Biochemist: The target is a bacterial histidine kinase/HSP90-like ATPase domain-containing protein.

Target sequence: MDVSFQITNDLAELNTLQAHLEDLQSVWLLPPKTVAEINLVLEEIIANIIAHGDCAKQHPITITLEREGQELTMTVADEGPSFDPTICATPDVTLPLQDRKSGGLGLHLVRTFCQCCSYTRKNDMNILTLKRIIPKECR

Starting minibinder: SRYEVFRSYMARFRRAYLLGLPHLELFMVEAVDRTGLITDEKAEEFVDAVRNGGPDAEELDALIERLLEEVR

Co-folded model of the target and the binder:
Amino acid sequence: MDVSFQITNDLAELNTLQAHLEDLQSVWLLPPKTVAEINLVLEEIIANIIAHGDCAKQHPITITLEREGQELTMTVADEGPSFDPTICATPDVTLPLQDRKSGGLGLHLVRTFCQCCSYTRKNDMNILTLKRIIPKECR
Amino acid sequence: SRYEVFRSYMARFRRAYLLGLPHLELFMVEAVDRTGLITDEKAEEFVDAVRNGGPDAEELDALIERLLEEVR
Repeated sequence: MDVSFQITNDLAELNTLQAHLEDLQSVWLLPPKTVAEINLVLEEIIANIIAHGDCAKQHPITITLEREGQELTMTVADEGPSFDPTICATPDVTLPLQDRKSGGLGLHLVRTFCQCCSYTRKNDMNILTLKRIIPKECR
Repeated sequence: SRYEVFRSYMARFRRAYLLGLPHLELFMVEAVDRTGLITDEKAEEFVDAVRNGGPDAEELDALIERLLEEVR
């Protein structure tokens, strides 16, 4: 099962994301706690894309969710400048660290709630892929 | 508006707290950085109040409401 939707590069669109995830929860019968957790993860990923994007150009953000058994795969694609959040930890010596510490929240949330995270740049898009195990609802 | 951005971080802080997420201060660091509506000192006071008080959902909502009123 999969769904795909787009939001605009605007922080107000986090409400739109929430509405999509609530619908998905009902259709896919996802545990409410799981949905709350992925909502937090996706919101912060999207907020980072908006913060690093070019405000003069509006680029859509495409969210794709796929469920296979108890594995949820989430893909966030944006057409903004190249930005790999996974390497922020590696050469981070560089920077985001100017006392601002912007961006650290997203990595924290991904590490807390997701089992896998990968980044690629393809066809002028940033593509972040996250994987989450869905616990059985009756427990 | 900067206030709406700040409210968004407070809503996410609330949900993260109730989920038991560690390092809640990161939400406040981001809120200060992106909005400038409170000082680092005020953000630290708020996080300390939540951490030391261990509020339930209703008590947390009251703390958040007070903070939102201060920045309005």

Structural biologist: Every structure and binding outcome here is predicted, not measured.

Biochemist: In the binder's second helix, L26 rests against target L105 and H108, and F27 against L105. Does binding survive L26Q and F27V intact?

Structural biologist: No, predicted binding weakens, and the model cannot place the binder reliably. A polar glutamine and a small valine probably cover target L105 less well, though either edit could be responsible.

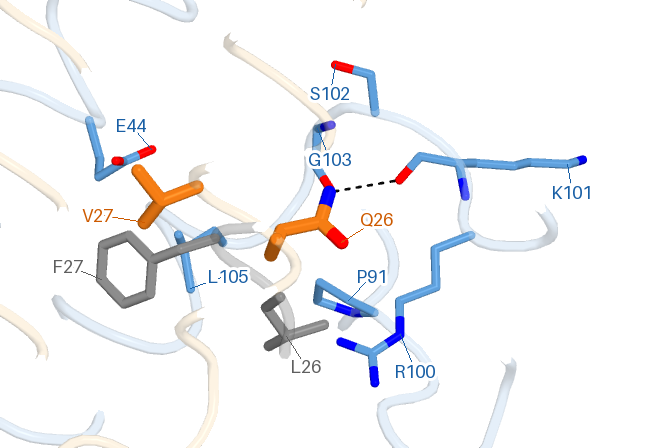
Binder edits L26Q and F27V near target P91, R100 and L105, with old side chains gray, new ones orange and target residues blue. Dashes in these pictures mark polar contacts in a single prediction; the description keeps to bonds found in a majority of the models.

Biochemist: Binder L19, in the first helix, touches target E37, and L21, in the following loop, meets target T112 and F113. Which way does affinity move with L19E and L21N?

Structural biologist: Sharply downward in the prediction, with no dependable pose. Glutamate may be repelled by target E37, while asparagine would be a poor partner for the F113 ring.

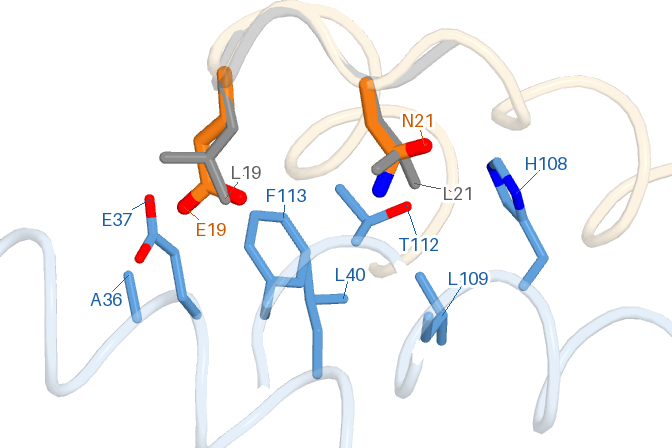
Binder edits L19E and L21N, overlaid on the earlier pose, near target E37, T112 and F113.

Biochemist: Suppose binder L19, beside target E37, stays hydrophobic. Should we expect improvement from L19F with V29A, whose second-helix valine only grazes target R100 and K101?

Structural biologist: No, expect a decline. The new contacts are uncertain. The ring may be too bulky for the leucine's place, or the valine may matter more than its light contact suggests.

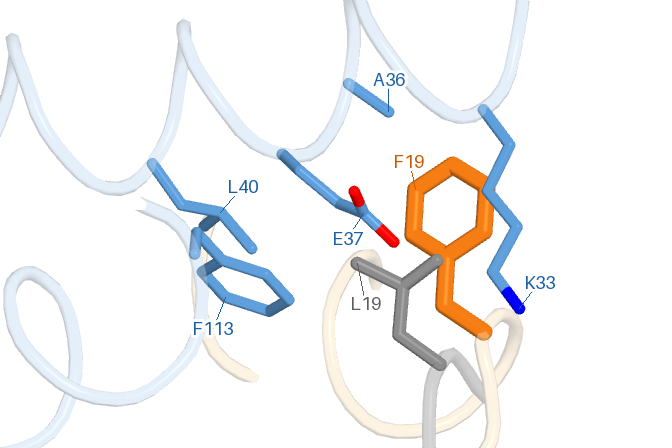
Binder edit L19F near target K33, A36 and E37.

Biochemist: Binder A16, in the first helix, just brushes target L40. Is A16E likely to hurt the interaction?

Structural biologist: Yes, it is predicted to hurt badly, and no clear binding arrangement emerges. The alanine probably occupies a tight spot facing target L40, where a longer, charged side chain would find neither room nor water.

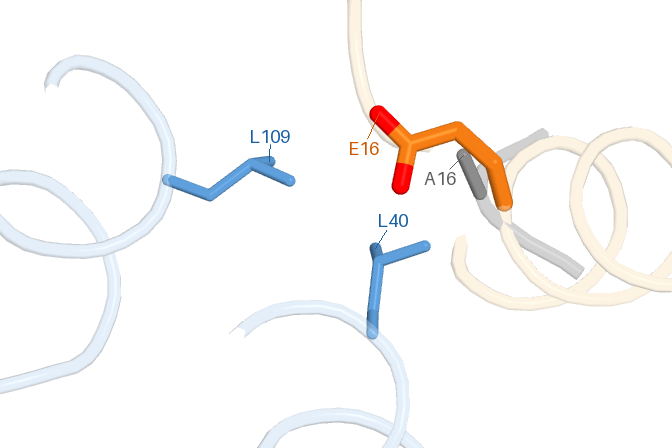
Binder edit A16E near target L40 and L109.

Biochemist: Binder R15, in the first helix, forms a salt bridge with target E43, and D33, in the second, hydrogen-bonds to target S102. Does binding hold up under R15Y and D33G?

Structural biologist: No, it is expected to weaken. The pose is unresolved, but tyrosine cannot replace the charge pairing, and glycine has no side chain to offer target S102. The starting sequence remains the best design so far.

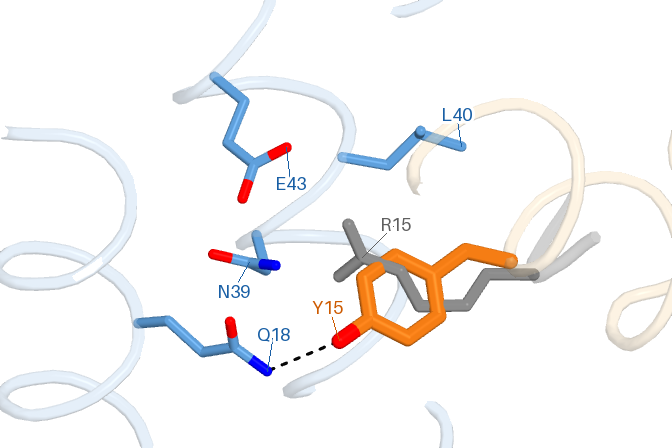
Binder edit R15Y near target Q18, N39 and E43.

Biochemist: Take those same binder residues, A16 by target L40 and D33 bonded to target S102. Where does affinity go with A16G and D33S?

Structural biologist: Upward, by prediction, so both edits carry forward. Glycine still skims target L40, and serine keeps the hydrogen bond to S102. A compact, neutral partner may make that bond at a lower cost in shed water, but the contacts hardly change and don't explain the gain.

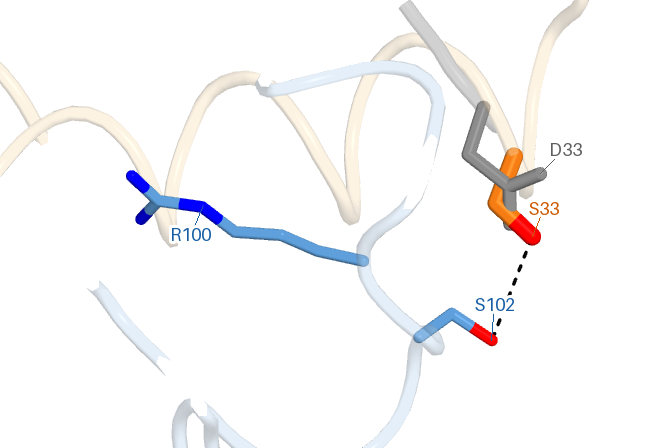
Binder edit D33S near target R100 and S102.

Biochemist: Binder S8, in the first helix, lightly touches target L14. Binder E30, in the second, sits near the like-charged target E44, lies against S102 and L105, and hydrogen-bonds to the G103 backbone. Should S8V with E30S improve things?

Structural biologist: No, expect a steep decline, without a trustworthy pose. Serine would relieve the repulsion but probably cannot reach the target backbone. The branched valine could also crowd the interface or strain its helix.

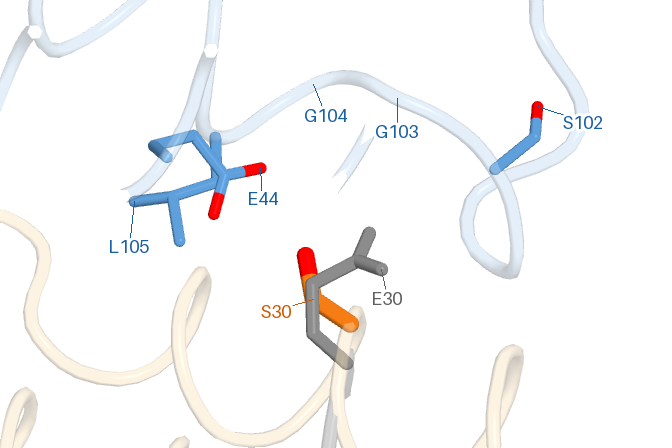
Binder edit E30S near target E44, S102, G103 and L105.

Biochemist: Binder loop residue H23 contacts target V93 and H108, and the binder's own E44, in its third helix, grazes target L97. Are H23D and E44K likely to do harm?

Structural biologist: No, they should help, and this becomes the best design so far. Binder D23 stays against target V93 and gains a salt bridge with R100, while K44 only brushes target L97 and Q98. Binder E25 gives up its own bridge to R100, and binder L21 and P22 lose their respective links to target L109 and H108. The new charge pair plausibly outweighs those losses, although the lysine may contribute too.

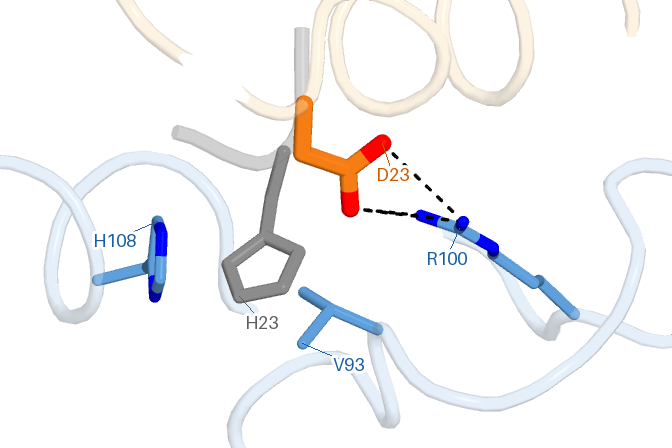
Binder edit H23D near target V93, R100 and H108.

Biochemist: Binder R12, in the first helix, lies across target L40 and E43 and forms a salt bridge with target E44. Does binding come through R12H intact?

Structural biologist: No, computed binding falls greatly, and the binder's placement becomes uncertain. Histidine is shorter and mostly neutral, so it probably supplies neither the reach nor the charge this acidic patch favors.

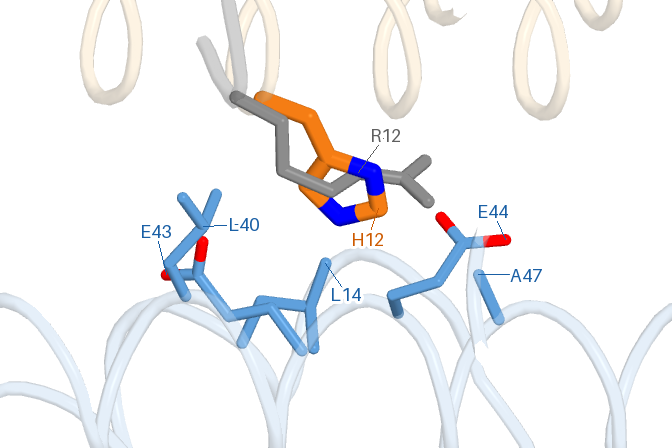
Binder edit R12H near target L40, E43 and E44.

Biochemist: Binder L26 now nestles against target P91, L105 and H108. Which direction does affinity take with L26R?

Structural biologist: Predicted affinity stays about level, so leucine remains. Arginine retains target L105 and H108 but loses P91. Nearby contacts shuffle, with binder V29 trading target L97 for P91 and V93. Arginine's long hydrocarbon stem can apparently stand in for much of a leucine.

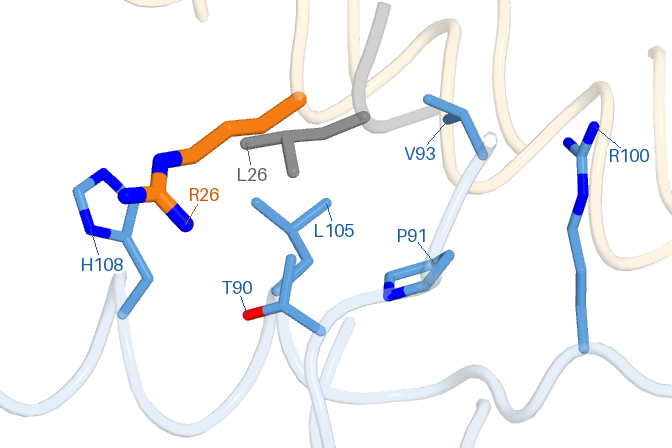
Binder edit L26R near target P91, L105 and H108.

Biochemist: In the binder's first helix, V5 leans on target L11, while Y9 only just reaches target E44, N48 and L105. Would V5M and Y9R make a better binder?

Structural biologist: No, expect a much poorer one, with no reliable geometry to explain it. Methionine may fit badly against target L11, or the tyrosine ring may provide support that arginine cannot, even with an acidic residue nearby.

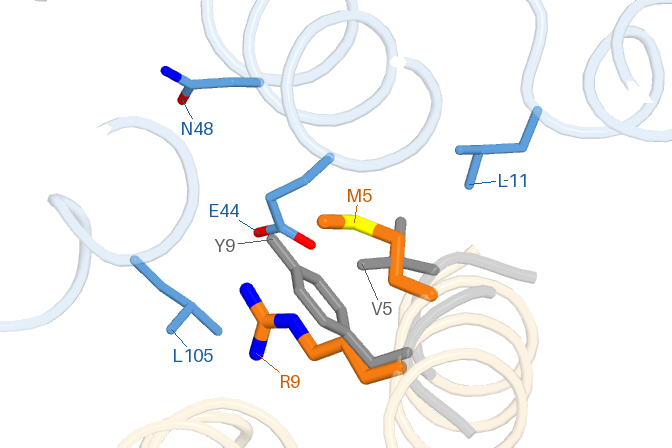
Binder edits V5M and Y9R near target L11, E44, N48 and L105.

Biochemist: Binder R12 still pairs with target E44, and binder E30 holds the target's G103 backbone beside S102 and L105. Would R12V with E30R damage the interaction?

Structural biologist: Yes, severely, according to the prediction, which settles on no convincing pose. Valine cannot form the salt bridge, and arginine cannot accept a hydrogen bond as glutamate does. Putting the positive charge on the other helix seems not to compensate.

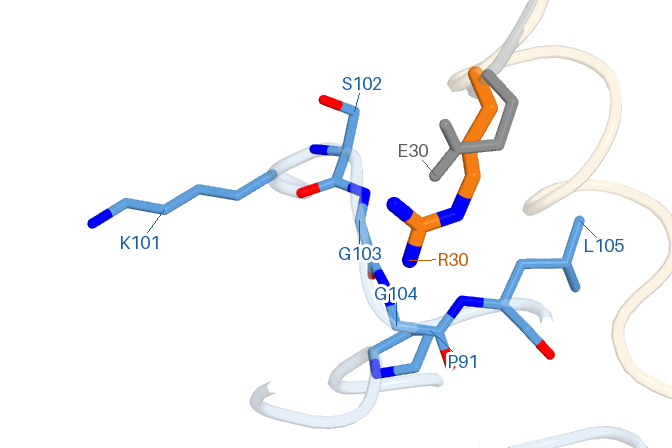
Binder edit E30R, overlaid on the earlier pose, near target S102, G103 and L105.

Biochemist: In the binder's second helix, F27 sits among target L40, L105 and L109, and R34 hydrogen-bonds to target N48. Can binding withstand F27A and R34L?

Structural biologist: No, modelled binding weakens drastically, leaving the new contacts unknown. Alanine would leave a gap among the target leucines, and leucine's side chain cannot hydrogen-bond to N48. The two costs can't be separated here.

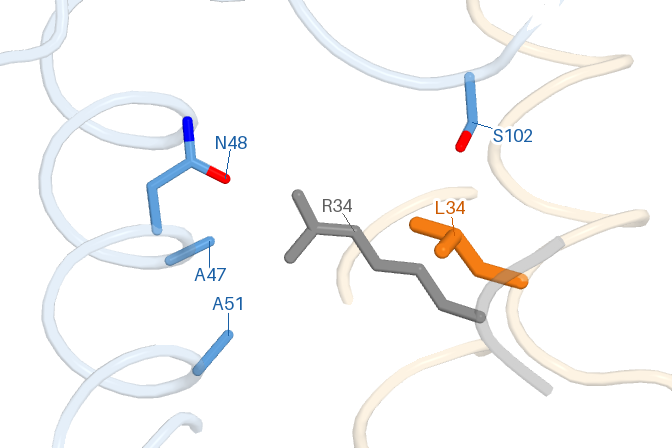
Binder edit R34L, overlaid on the earlier pose, near target A47, N48 and A51.

Biochemist: Binder G16 skims target L40, and binder L21 now rests on target F113. How does affinity move with G16A and L21F?

Structural biologist: It is predicted to rise, and both edits are kept. The restored alanine still only grazes target L40, whereas F21 spreads over target L109, T112 and F113. Fuller coverage of that largely hydrophobic patch is the likely reason, though alanine may also steady the helix.

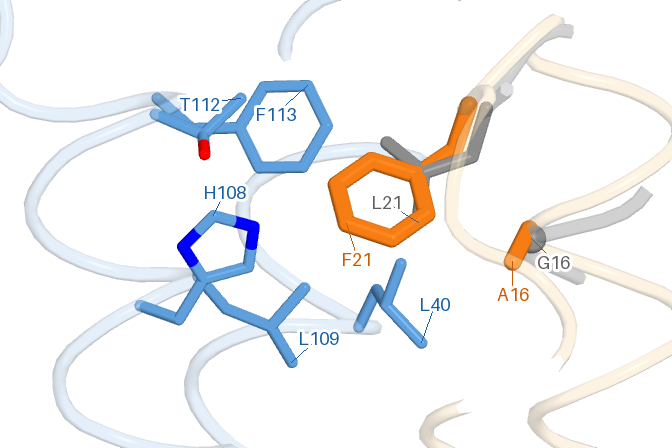
Binder edits L21F and G16A near target L40, L109, T112 and F113.

Biochemist: With binder F21 on that patch and V29 against target L97, R100 and S102, should we expect a gain from F21Y and V29E?

Structural biologist: No, expect a large loss. Tyrosine keeps the patch and even hydrogen-bonds to target H108, but E29 retains only a glancing contact with target L97. Binder D23, E25 and L26 also lose packing, and binder E30 ends up near the like-charged target E44. The second helix seems to loosen without its valine, although the tyrosine cannot be cleared of blame.

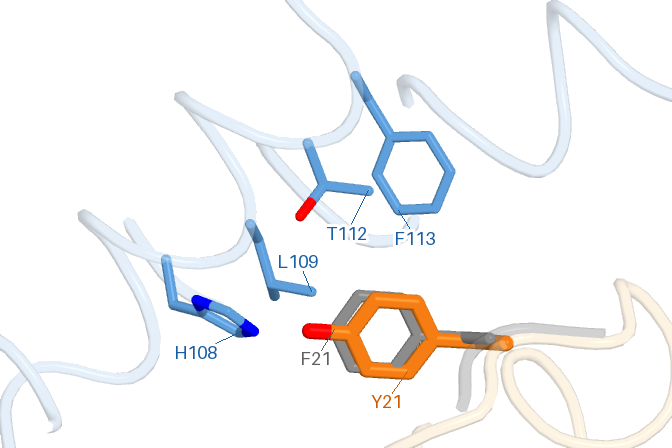
Binder edit F21Y near target H108, L109, T112 and F113.

Biochemist: Binder A11, in the first helix, has no consistent contact with the target. Is A11R likely to hurt?

Structural biologist: No, it should help, giving a new best design so far. Arginine forms a salt bridge with target E43, lies along L14, and hydrogen-bonds to N15, Q18 and the L14 backbone. Binder Y9 also gains a hydrogen bond to target E44, while binder D23 loses one to target H108. The long, positive side chain probably pays off by reaching polar partners that alanine could not.

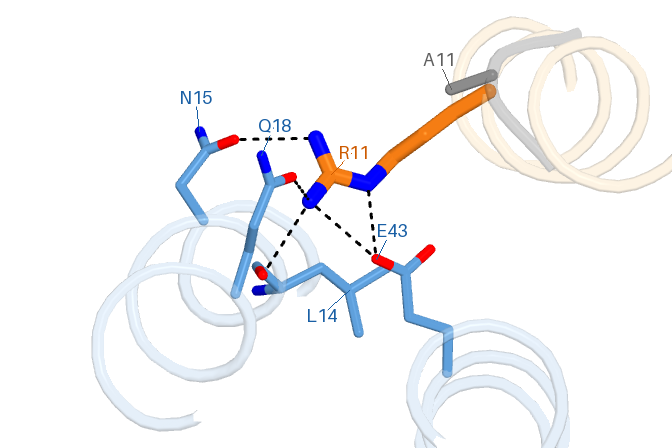
Binder edit A11R near target L14, N15, Q18 and E43.

Biochemist: Binder L19 lies against target A36 and E37, and F27 against target L40, L105 and L109. Does binding stay intact with L19S and F27W?

Structural biologist: No, it weakens in the prediction. Serine scarcely reaches target K33 and A36. Tryptophan keeps target L105 and L109 and hydrogen-bonds to E44, but leaves L40, and binder Y9 loses its own bond to that glutamate. The design seems to surrender packing while merely swapping one hydrogen bond for another.

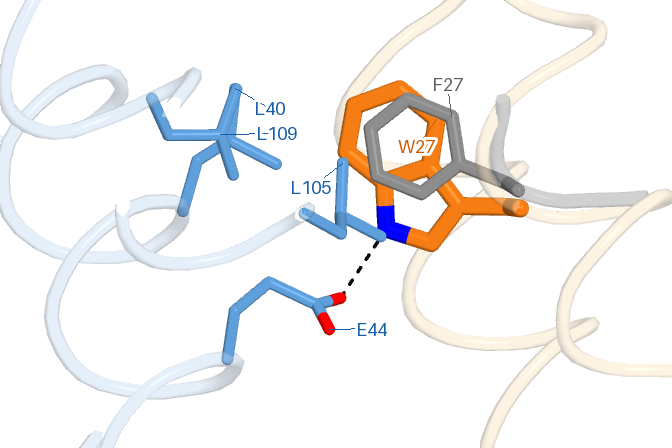
Binder edit F27W near target L40, E44, L105 and L109.

Biochemist: Which design ranks highest overall?

Structural biologist: The one carrying A11R, L21F, H23D, D33S and E44K, with position 16 back at alanine. It is predicted to bind far better than the start, with a confidently modelled interface.

Its sequence: SRYEVFRSYMRRFRRAYLLGFPDLELFMVEAVSRTGLITDEKAKEFVDAVRNGGPDAEELDALIERLLEEVR

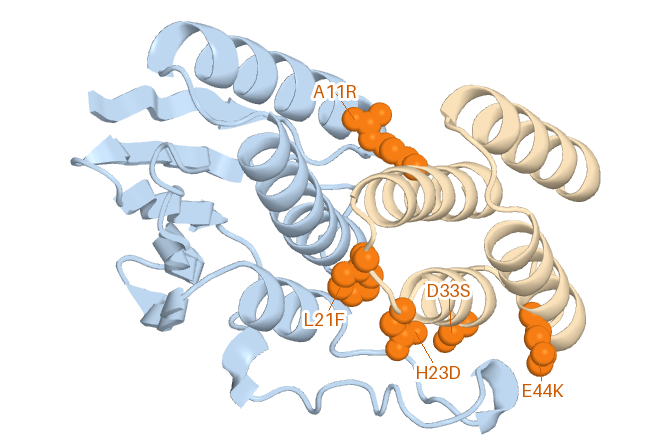
The whole final complex, with the target pale blue, the binder pale orange and side chains that differ from the start as orange spheres.

Biochemist: So what does this target want from a binder?

Structural biologist: The predictions favor long, positive side chains at binder positions 11, 12 and 15, facing target E43 and E44, and a small residue at 16, opposite target L40. Single edits support the choices at 11, 12 and 16. Most other preferences rest on paired edits and are less certain.

They also favor hydrophobic packing: binder F21 on target L109, T112 and F113, binder F27 among target L40, L105 and L109, leucine at 19, and valines at 5 and 29. Position 26 accepts leucine or arginine. Around these, binder D23 pairs with target R100, while binder Y9, E30, S33 and R34 hydrogen-bond to target E44, the G103 backbone, S102 and N48, respectively.

The predictions argue against glutamate at binder position 16, and probably at 19 and 29, against replacing R12 with a shorter, neutral residue, and against giving up hydrophobic packing for a new hydrogen bond.